# Side-chain swaps in a minibinder against a Priunavirus tail terminator protein

Target, the Priunavirus tail terminator protein (possibly a single domain of it): MSNRLAIRKAYEQRIRECLDGTHPTEYFNTVPGALVGKFKTFEEIKQFPYIALNLGTETQDYQPSAQRWKYQPMTVMIFVKDNDDARREEALETLIYDLEKILDSHKKLRYTINRPDGGGDSGTIIDCSITSTGTDEGLLNPFALAEISFTVRYLTDTRLL

Starting binder, 81 residues: GRRIILMIDTKKAEKAKKQFEELKKKLLEKARKKGVSEEIIKKADEELDRIFKEFMKDPNAEPLIIKPRISPKNMTIESRR

The predicted pose of the binder on its target:
């Protein structure tokens, strides 16, 4: 499993844990874990709200210490459906709040990698930075869409991997 | 300000075109309400049409994502598949 796939899965799991209903003083929303996953179109989504994580194009720099800096852009997309304009807006905006809080409060995300020999390694990201947030601004009624863009920075060692 | 994000994700050409035309109309009306000039509106209309024509060359590959930014003196449109 690649580092970037492991990092995506770690964010998925952290979102599921934060929004599982056990933290009602921290987050507005409870979202079933099955509704956090890979990108889907509105037609493919069977239940709302749905939360998707996507990987962007990773870049890297080699370091003299046999280390590589990796810069992994990612997005969290939020999909909502409601016929009522006010409820739809509130559902979208409270999920944006929750997800930005999750990202901002987990800047040292730990992740695990399975090696081909069946063993495991663990890693910790260097940083997570939100770069933009956007919405459909009511133009997709009865649906709503948001995208939170962020960049994850992490390190790999070329001698060990 | 936040950037607007819109999606066209239907695979049927007629439905996709109808969805796009309705979405474009609403988006340009929003720009007019924000004070964007008709000259800039016309250029945005043409750019949106160009983006949609490129999307329709292979609508089954990936959804079209459109990210307009609106201010009183400017309207820019970023897109991706």
């Amino acid at each position: 499993m690649s580092n970037r796939l492991a990092i995506r899965k770690a964010y998925e799991q952290r979102i599921r844990e934060c929004l599982d209903g056990t933290h009602p003083t921290e987050y507005f929303n409870t979202v079933p874990g099955a509704l956090v996953g890979k990108f889907k179109t509105f037609e493919e989504i069977k239940q709302f709200p749905y939360i998707a994580l996507n990987l962007g194009t990773e870049t890297q720099d080699y370091q003299p210490s046999a280390q590589r800096w990796k810069y992994q852009p990612m997005t969290v997309m939020i999909f909502v459906k409601d016929n009522d304009d006010a409820r739809r807006e509130e559902a979208l905006e409270t999920l944006i709040y929750d997800l930005e809080k999750i990202l901002d409060s987990h800047k040292k995300l730990r992740y695990t990698i399975n090696r081909p020999d069946g063993g495991g390694d663990s890693g910790t990201i260097i940083d997570c930075s939100i770069t933009s947030t956007g919405t459909d601004e009511g133009l997709l009624n009865p649906f709503a869409l948001a995208e939170i863009s962020f960049t994850v920075r992490y390190l790999t060692d070329t001698r060990l991997l | 300000g936040r950037r607007i994000i819109l999606m066209i994700d239907t695979k049927k050409a007629e439905k996709a075109k109808k969805q796009f035309e309705e979405l474009k109309k609403k988006l340009l009306e929003k720009a007019r309400k924000k004070g964007v000039s008709e000259e800039i509106i016309k250029k945005a209309d043409e750019e949106l049409d160009r983006i949609f024509k490129e999307f329709m060359k292979d609508p089954n590959a990936e959804p079209l994502i459109i990210k307009p930014r609106i201010s009183p003196k400017n309207m820019t449109i970023e897109s991706r598949r």

The site centres on a target strand running from S132 to T135 and the following loop, which carries D136, E137, L139 and L140. Nearby lie strand residues F79, L145, E147 and S149, helical residues F42, E43 and E93, and loop residues F39 and T41. The binder's first strand pairs with the backbone of target T135, while its first helix meets the loop around target L139.

All structures and effects described here come from computation, not from experiment. Each candidate is compared with the parent, the best design up to that point.

## 1. R2→Y

The predicted effect of R2→Y is to weaken binding. In the parent, this binder loop residue forms a salt bridge with target E93. Tyrosine cannot supply the charge and rests against target E137 instead. Binder R3 also loses its backbone hydrogen bond to target T135, suggesting that the salt bridge helps hold the start of the strand in place.

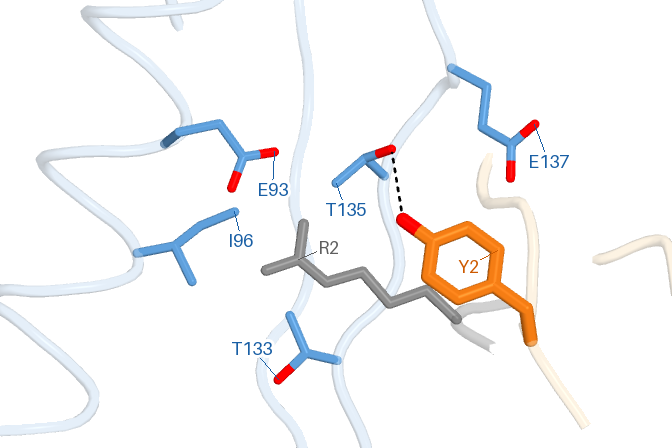
R2→Y near target E93, T133, T135 and E137, with the old side chain gray, the new one orange and target residues blue. Each close-up shows one of several predicted models, with close polar atoms joined by dashes; the text counts only contacts that most of the models share.

## 2. R3→Y

The R3→Y variant is predicted to bind the target more avidly than the parent. Arginine at this first-strand position contributes only a backbone hydrogen bond to target T135. Tyrosine keeps it, adds backbone pairing with T133, lies across S132, T133 and G134, and hydrogen-bonds to E147 and S149. Glycine leaves the target strand's surface open, so the gain plausibly comes from a flat ring covering it and from the longer pairing. This candidate becomes the parent.

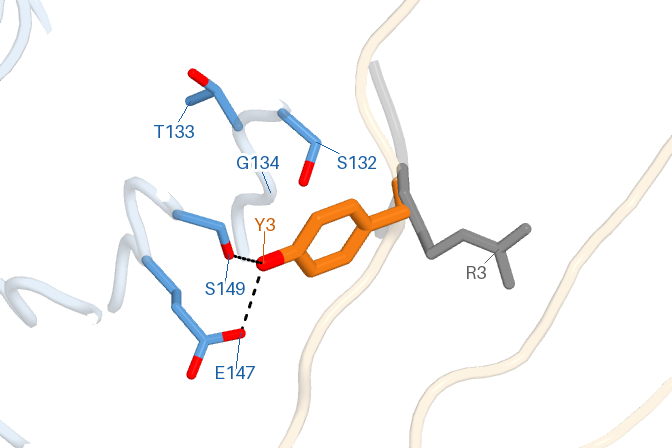
R3→Y beside target S132, T133, G134, E147 and S149.

## 3. K34→F

K34→F is predicted to weaken binding to the target. In the parent this helix lysine only grazes target E137, and phenylalanine finds no lasting contact. Binder R2 also switches its salt bridge from target E93 to E137. Removing a positive charge near E137 may draw R2 away, although the direct contact lost is too slight to explain much.

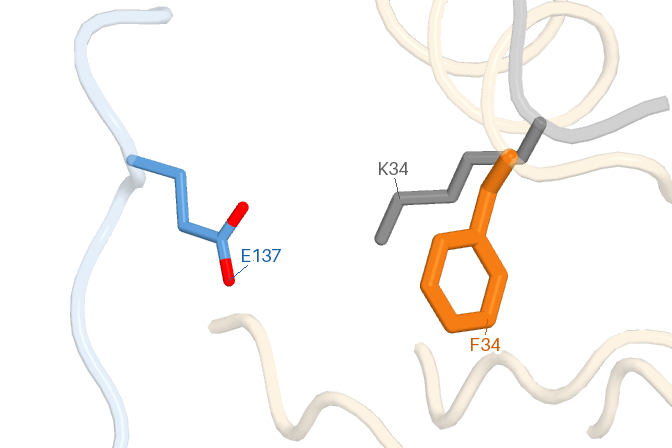
K34→F near target E137.

## 4. L6→F

What L6→F does in the model is weaken binding. Both side chains reach from the binder's first strand to target D136, L139 and L140, so the contacts do not explain the loss. The larger, stiffer ring may simply fit the loop less well.

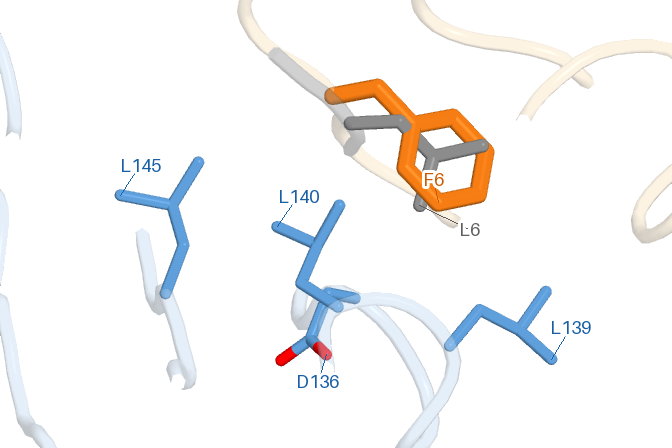
L6→F among target D136, L139, L140 and L145.

## 5. L23→R

The L23→R variant is expected to bind far less avidly than the parent. Leucine in the binder's first helix sits against target L139 and L140, whereas the arginine variant cannot be placed reliably on the target. A charged group is probably costly in this cluster of leucines.

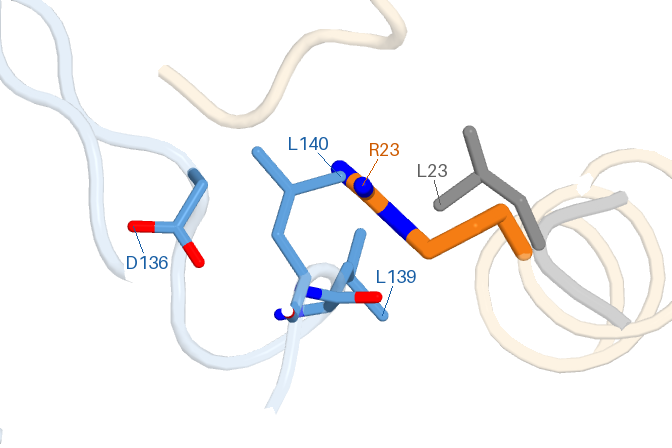
L23→R, with the variant laid onto the parent's pose, beside target D136, L139 and L140.

## 6. I5→P

I5→P is expected to weaken binding. Isoleucine, in the binder's first strand, touches target G134, T135, L145 and E147 and pairs with the T135 backbone. Proline, which has no amide hydrogen to donate, loses that pairing and the L145 contact. The bonds from binder R2 to target E93 and from Y3 to the T133 backbone also go, suggesting that the disruption spreads along the strand.

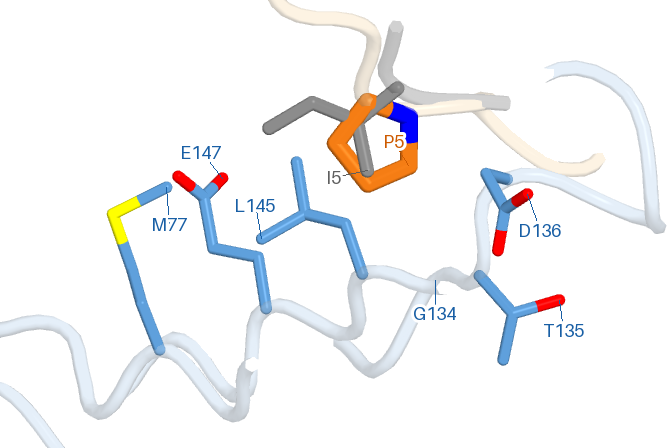
I5→P amid target M77, G134, T135, D136, L145 and E147.

## 7. R2→I

The computed consequence of R2→I is weaker binding. Arginine bridges to target E93 and leans on T133, while isoleucine merely brushes E137. Binder Y3 loses its backbone bonds to target T133 and T135, again consistent with R2 anchoring the strand.

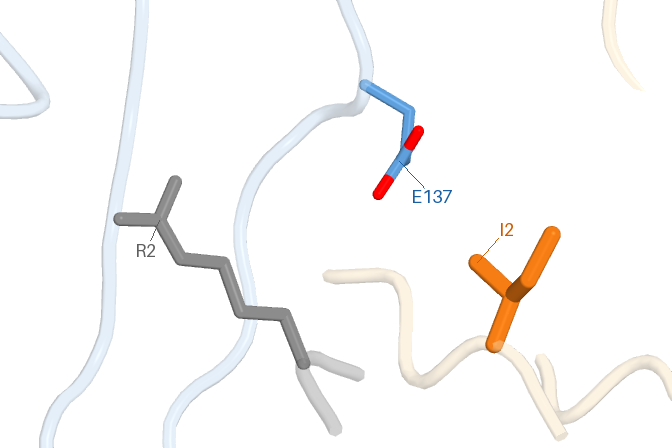
R2→I near target E137, with the old binder laid onto the new pose.

## 8. R2→A

The R2→A variant is expected to bind much less avidly than the parent. Alanine gives up target E93 and T133 for a marginal contact with E137. Binder Y3 no longer pairs with target T133, and I5 leaves G134. Since even a small residue fares poorly, the problem at position 2 appears to be the missing arginine rather than crowding.

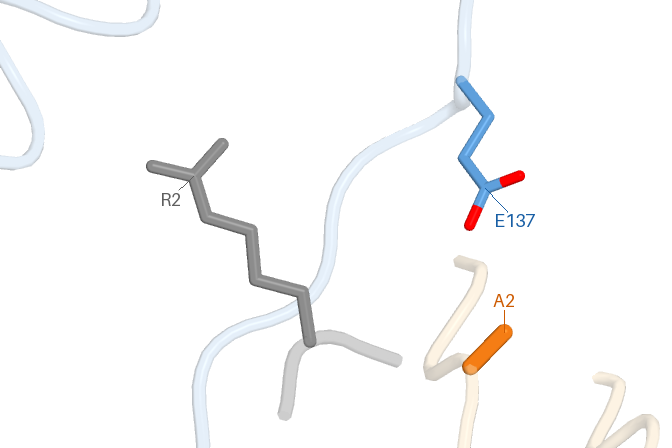
R2→A near target E137, with the old binder laid onto the new pose.

## 9. I5→Q

I5→Q is predicted to weaken binding sharply. Isoleucine covers target G134, T135, L145 and E147, but the glutamine variant has no dependable pose from which to read contacts. A polar amide is presumably a poor substitute for a branched hydrocarbon beside L145.

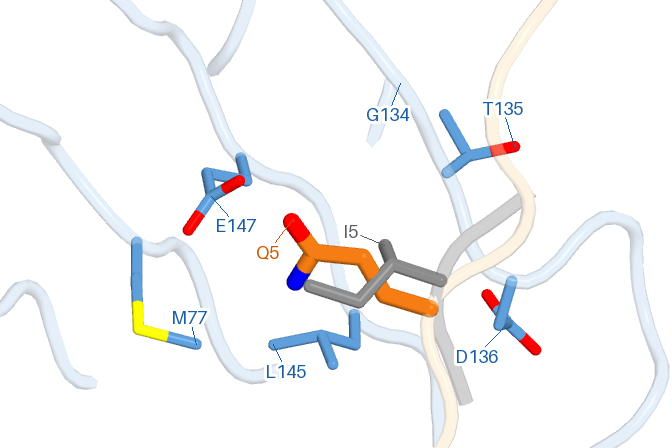
I5→Q amid target M77, G134, T135, D136, L145 and E147.

## 10. L23→Y

What L23→Y is predicted to do is weaken binding. Tyrosine retains leucine's contact with target L140 but not with L139. Further off, binder R2 trades target E93 for E137, and Y3 loses its backbone bond to T133. Together with the arginine result, this suggests that position 23 suits a compact, nonpolar side chain.

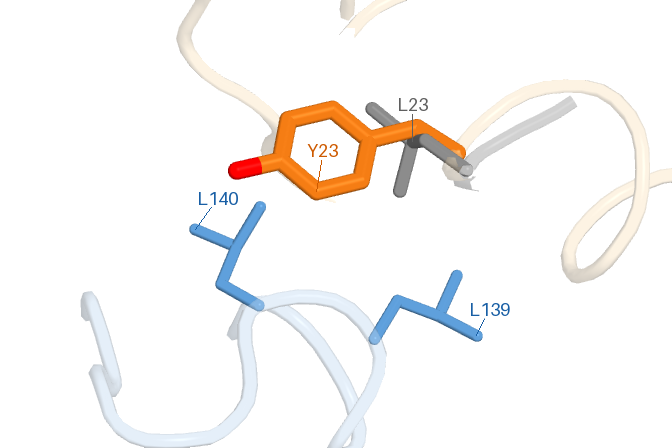
L23→Y beside target L139 and L140.

## 11. P68→I

The P68→I variant is predicted to bind more avidly than the parent. Neither residue at this position in the binder's second strand makes sustained contact with the target. Elsewhere, binder L27 now reaches target L139, and K34 forms a salt bridge with E137. Isoleucine suits a strand better than proline does and may settle the fold so that the helix sits better against the target loop. This candidate, carrying Y3 and I68, becomes the parent.

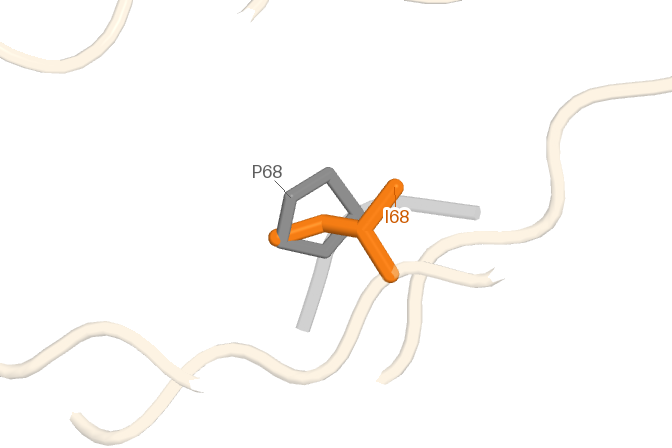
P68→I, with no target residue near enough to be drawn.

## 12. K25→R

K25→R leaves predicted binding essentially unchanged. Neither side chain at this helix position engages the target, and the charge is conserved. The parent keeps its lysine.

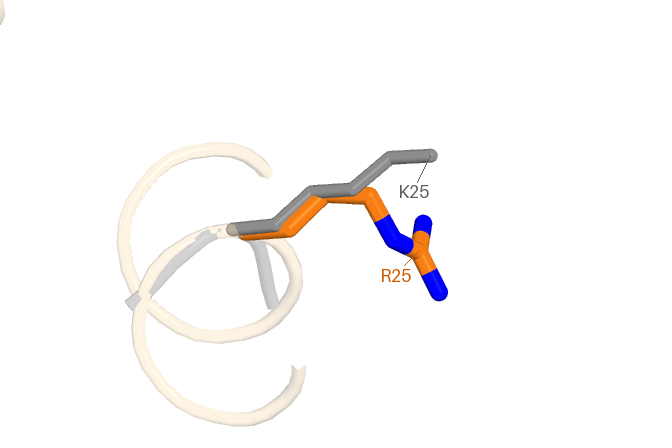
K25→R, with no target residue near enough to be drawn.

## 13. D9→S

The modelled effect of D9→S is to leave binding about as it is. The binder's loop aspartate touches target T41 and hydrogen-bonds to the F42 backbone, but lies near the like-charged E43. Serine keeps only the T41 contact, so the lost bond and the relieved repulsion may cancel. The swap is not carried forward.

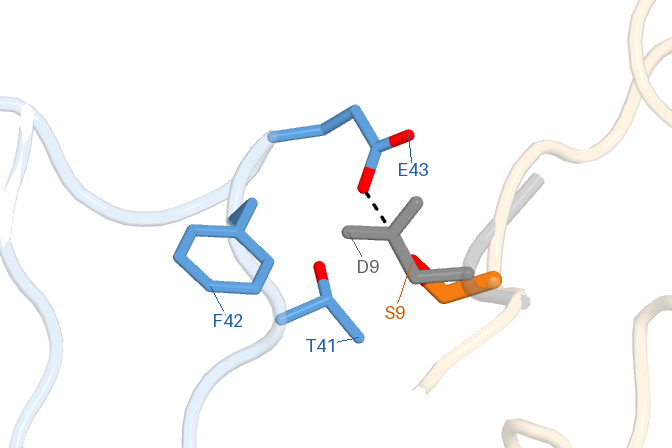
D9→S beside target T41, F42 and E43.

## 14. E62→P

The E62→P variant is predicted to bind about as well as the parent. This binder loop position has no persistent target contact with either residue, and it seems to tolerate proline's rigidity. The parent is retained.

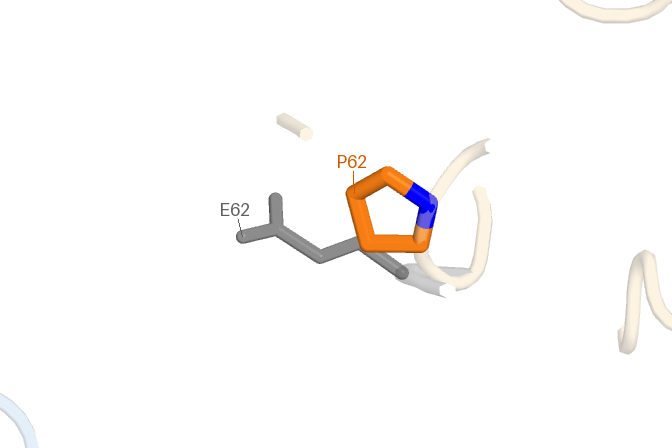
E62→P, with no target residue near enough to be drawn.

## 15. I5→Q

I5→Q, now made in the I68 parent, is predicted to weaken binding greatly. Glutamine keeps the backbone bond to target T135 and touches L145 and E147, but loses isoleucine's packing against G134 and T135. Binder Y3 also leaves target S132, and M7 leaves F79. Backbone pairing thus seems insufficient without a close-fitting nonpolar side chain.

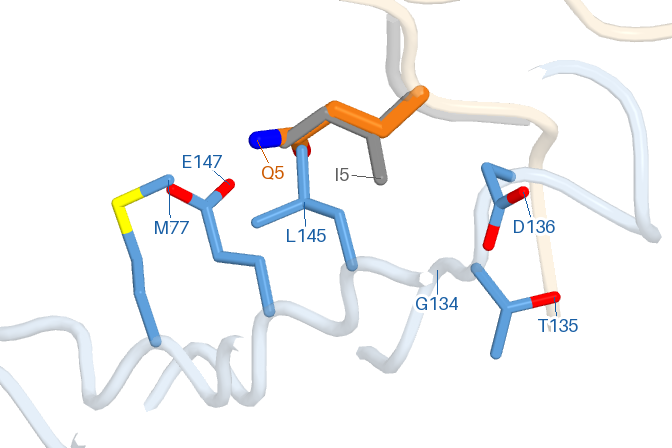
I5→Q amid target M77, G134, T135, D136, L145 and E147.

## 16. R2→F

What R2→F does to predicted binding is weaken it severely. The ring settles against target E137, abandoning arginine's contacts with E93 and T133. Binder Y3 loses its pairing with target T133, K30 its contact with L139, and K34 its salt bridge with E137. Every uncharged replacement here forfeits E93, the likely common cause, though that does not explain why some cost more than others.

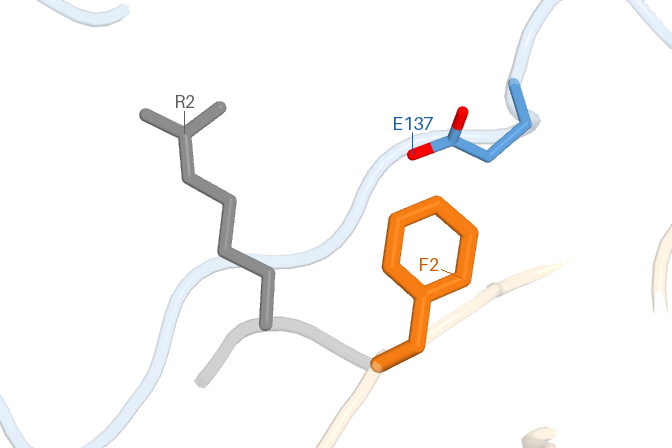
R2→F near target E137, with the old binder laid onto the new pose.

## 17. I5→V

The I5→V variant is expected to bind about as well as the parent. Valine no longer reaches target E147 but preserves the contacts with G134, T135 and L145 and the backbone bond to T135. A nonpolar, β-branched residue appears to suffice. The parent keeps its isoleucine.

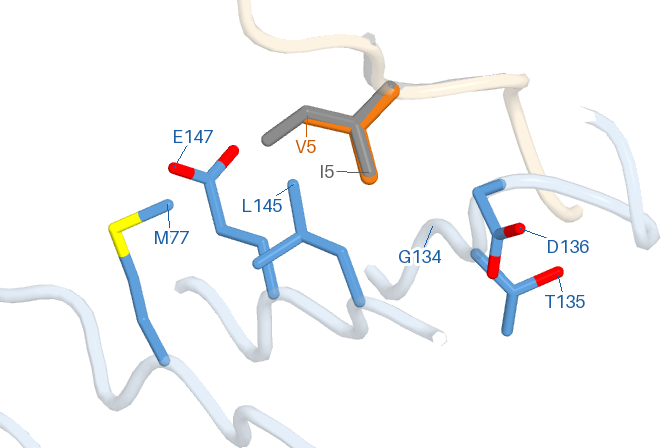
I5→V amid target M77, G134, T135, D136, L145 and E147.

## 18. Y3→F

Y3→F leaves computed binding about the same. Phenylalanine covers target S132, T133 and G134 and keeps the backbone bonds to T133 and T135, while a simple contact with E147 replaces tyrosine's hydrogen bond. The ring, rather than the hydroxyl, therefore seems to provide the benefit at this position. The parent keeps its tyrosine.

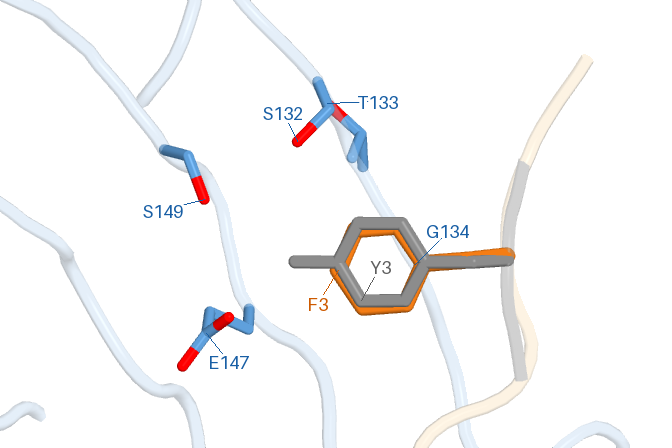
Y3→F beside target S132, T133, G134, E147 and S149.

## The resulting design

The best design is candidate 11, which carries R3→Y + P68→I. It is predicted to bind more strongly than the starting binder, and its interface is modelled with confidence.

Final sequence: GRYIILMIDTKKAEKAKKQFEELKKKLLEKARKKGVSEEIIKKADEELDRIFKEFMKDPNAEPLIIKIRISPKNMTIESRR

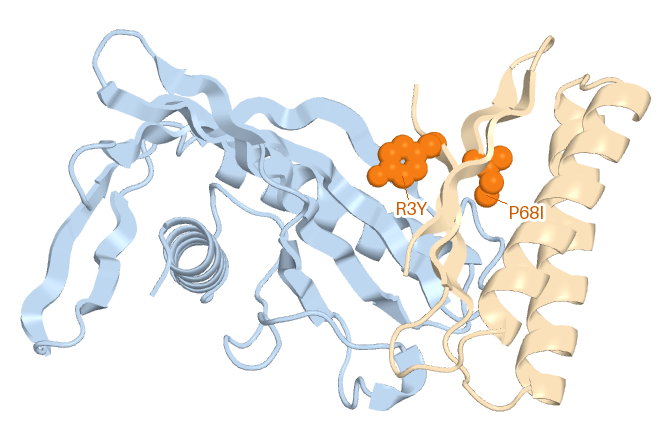
The whole final complex, with the target pale blue, the binder pale orange and the side chains that differ from the start as orange spheres.

## What this target wants

The predictions favor a binder strand paired with the backbone of target T133 and T135. Along it, they favor arginine at position 2 to reach target E93, an aromatic ring at position 3 over S132 to G134, and isoleucine or valine at position 5 against L145. Leucine is the preferred residue among those tried at binder positions 6 and 23, both facing target L139 and L140. Behind the interface, isoleucine is favored over proline at position 68.

The modelled interface also places binder M7 against target F39, F42, F79 and L145, and pairs positive binder residues with target glutamates: K15 with E43, K30 and K34 with E137, and K67 and R80 with E147. Of these binder positions, only 34 is tested.

The predictions argue against uncharged residues at binder position 2, proline or glutamine at 5, phenylalanine at 6 or 34, and arginine or tyrosine at 23. The swaps at positions 9, 25 and 62 make little computed difference.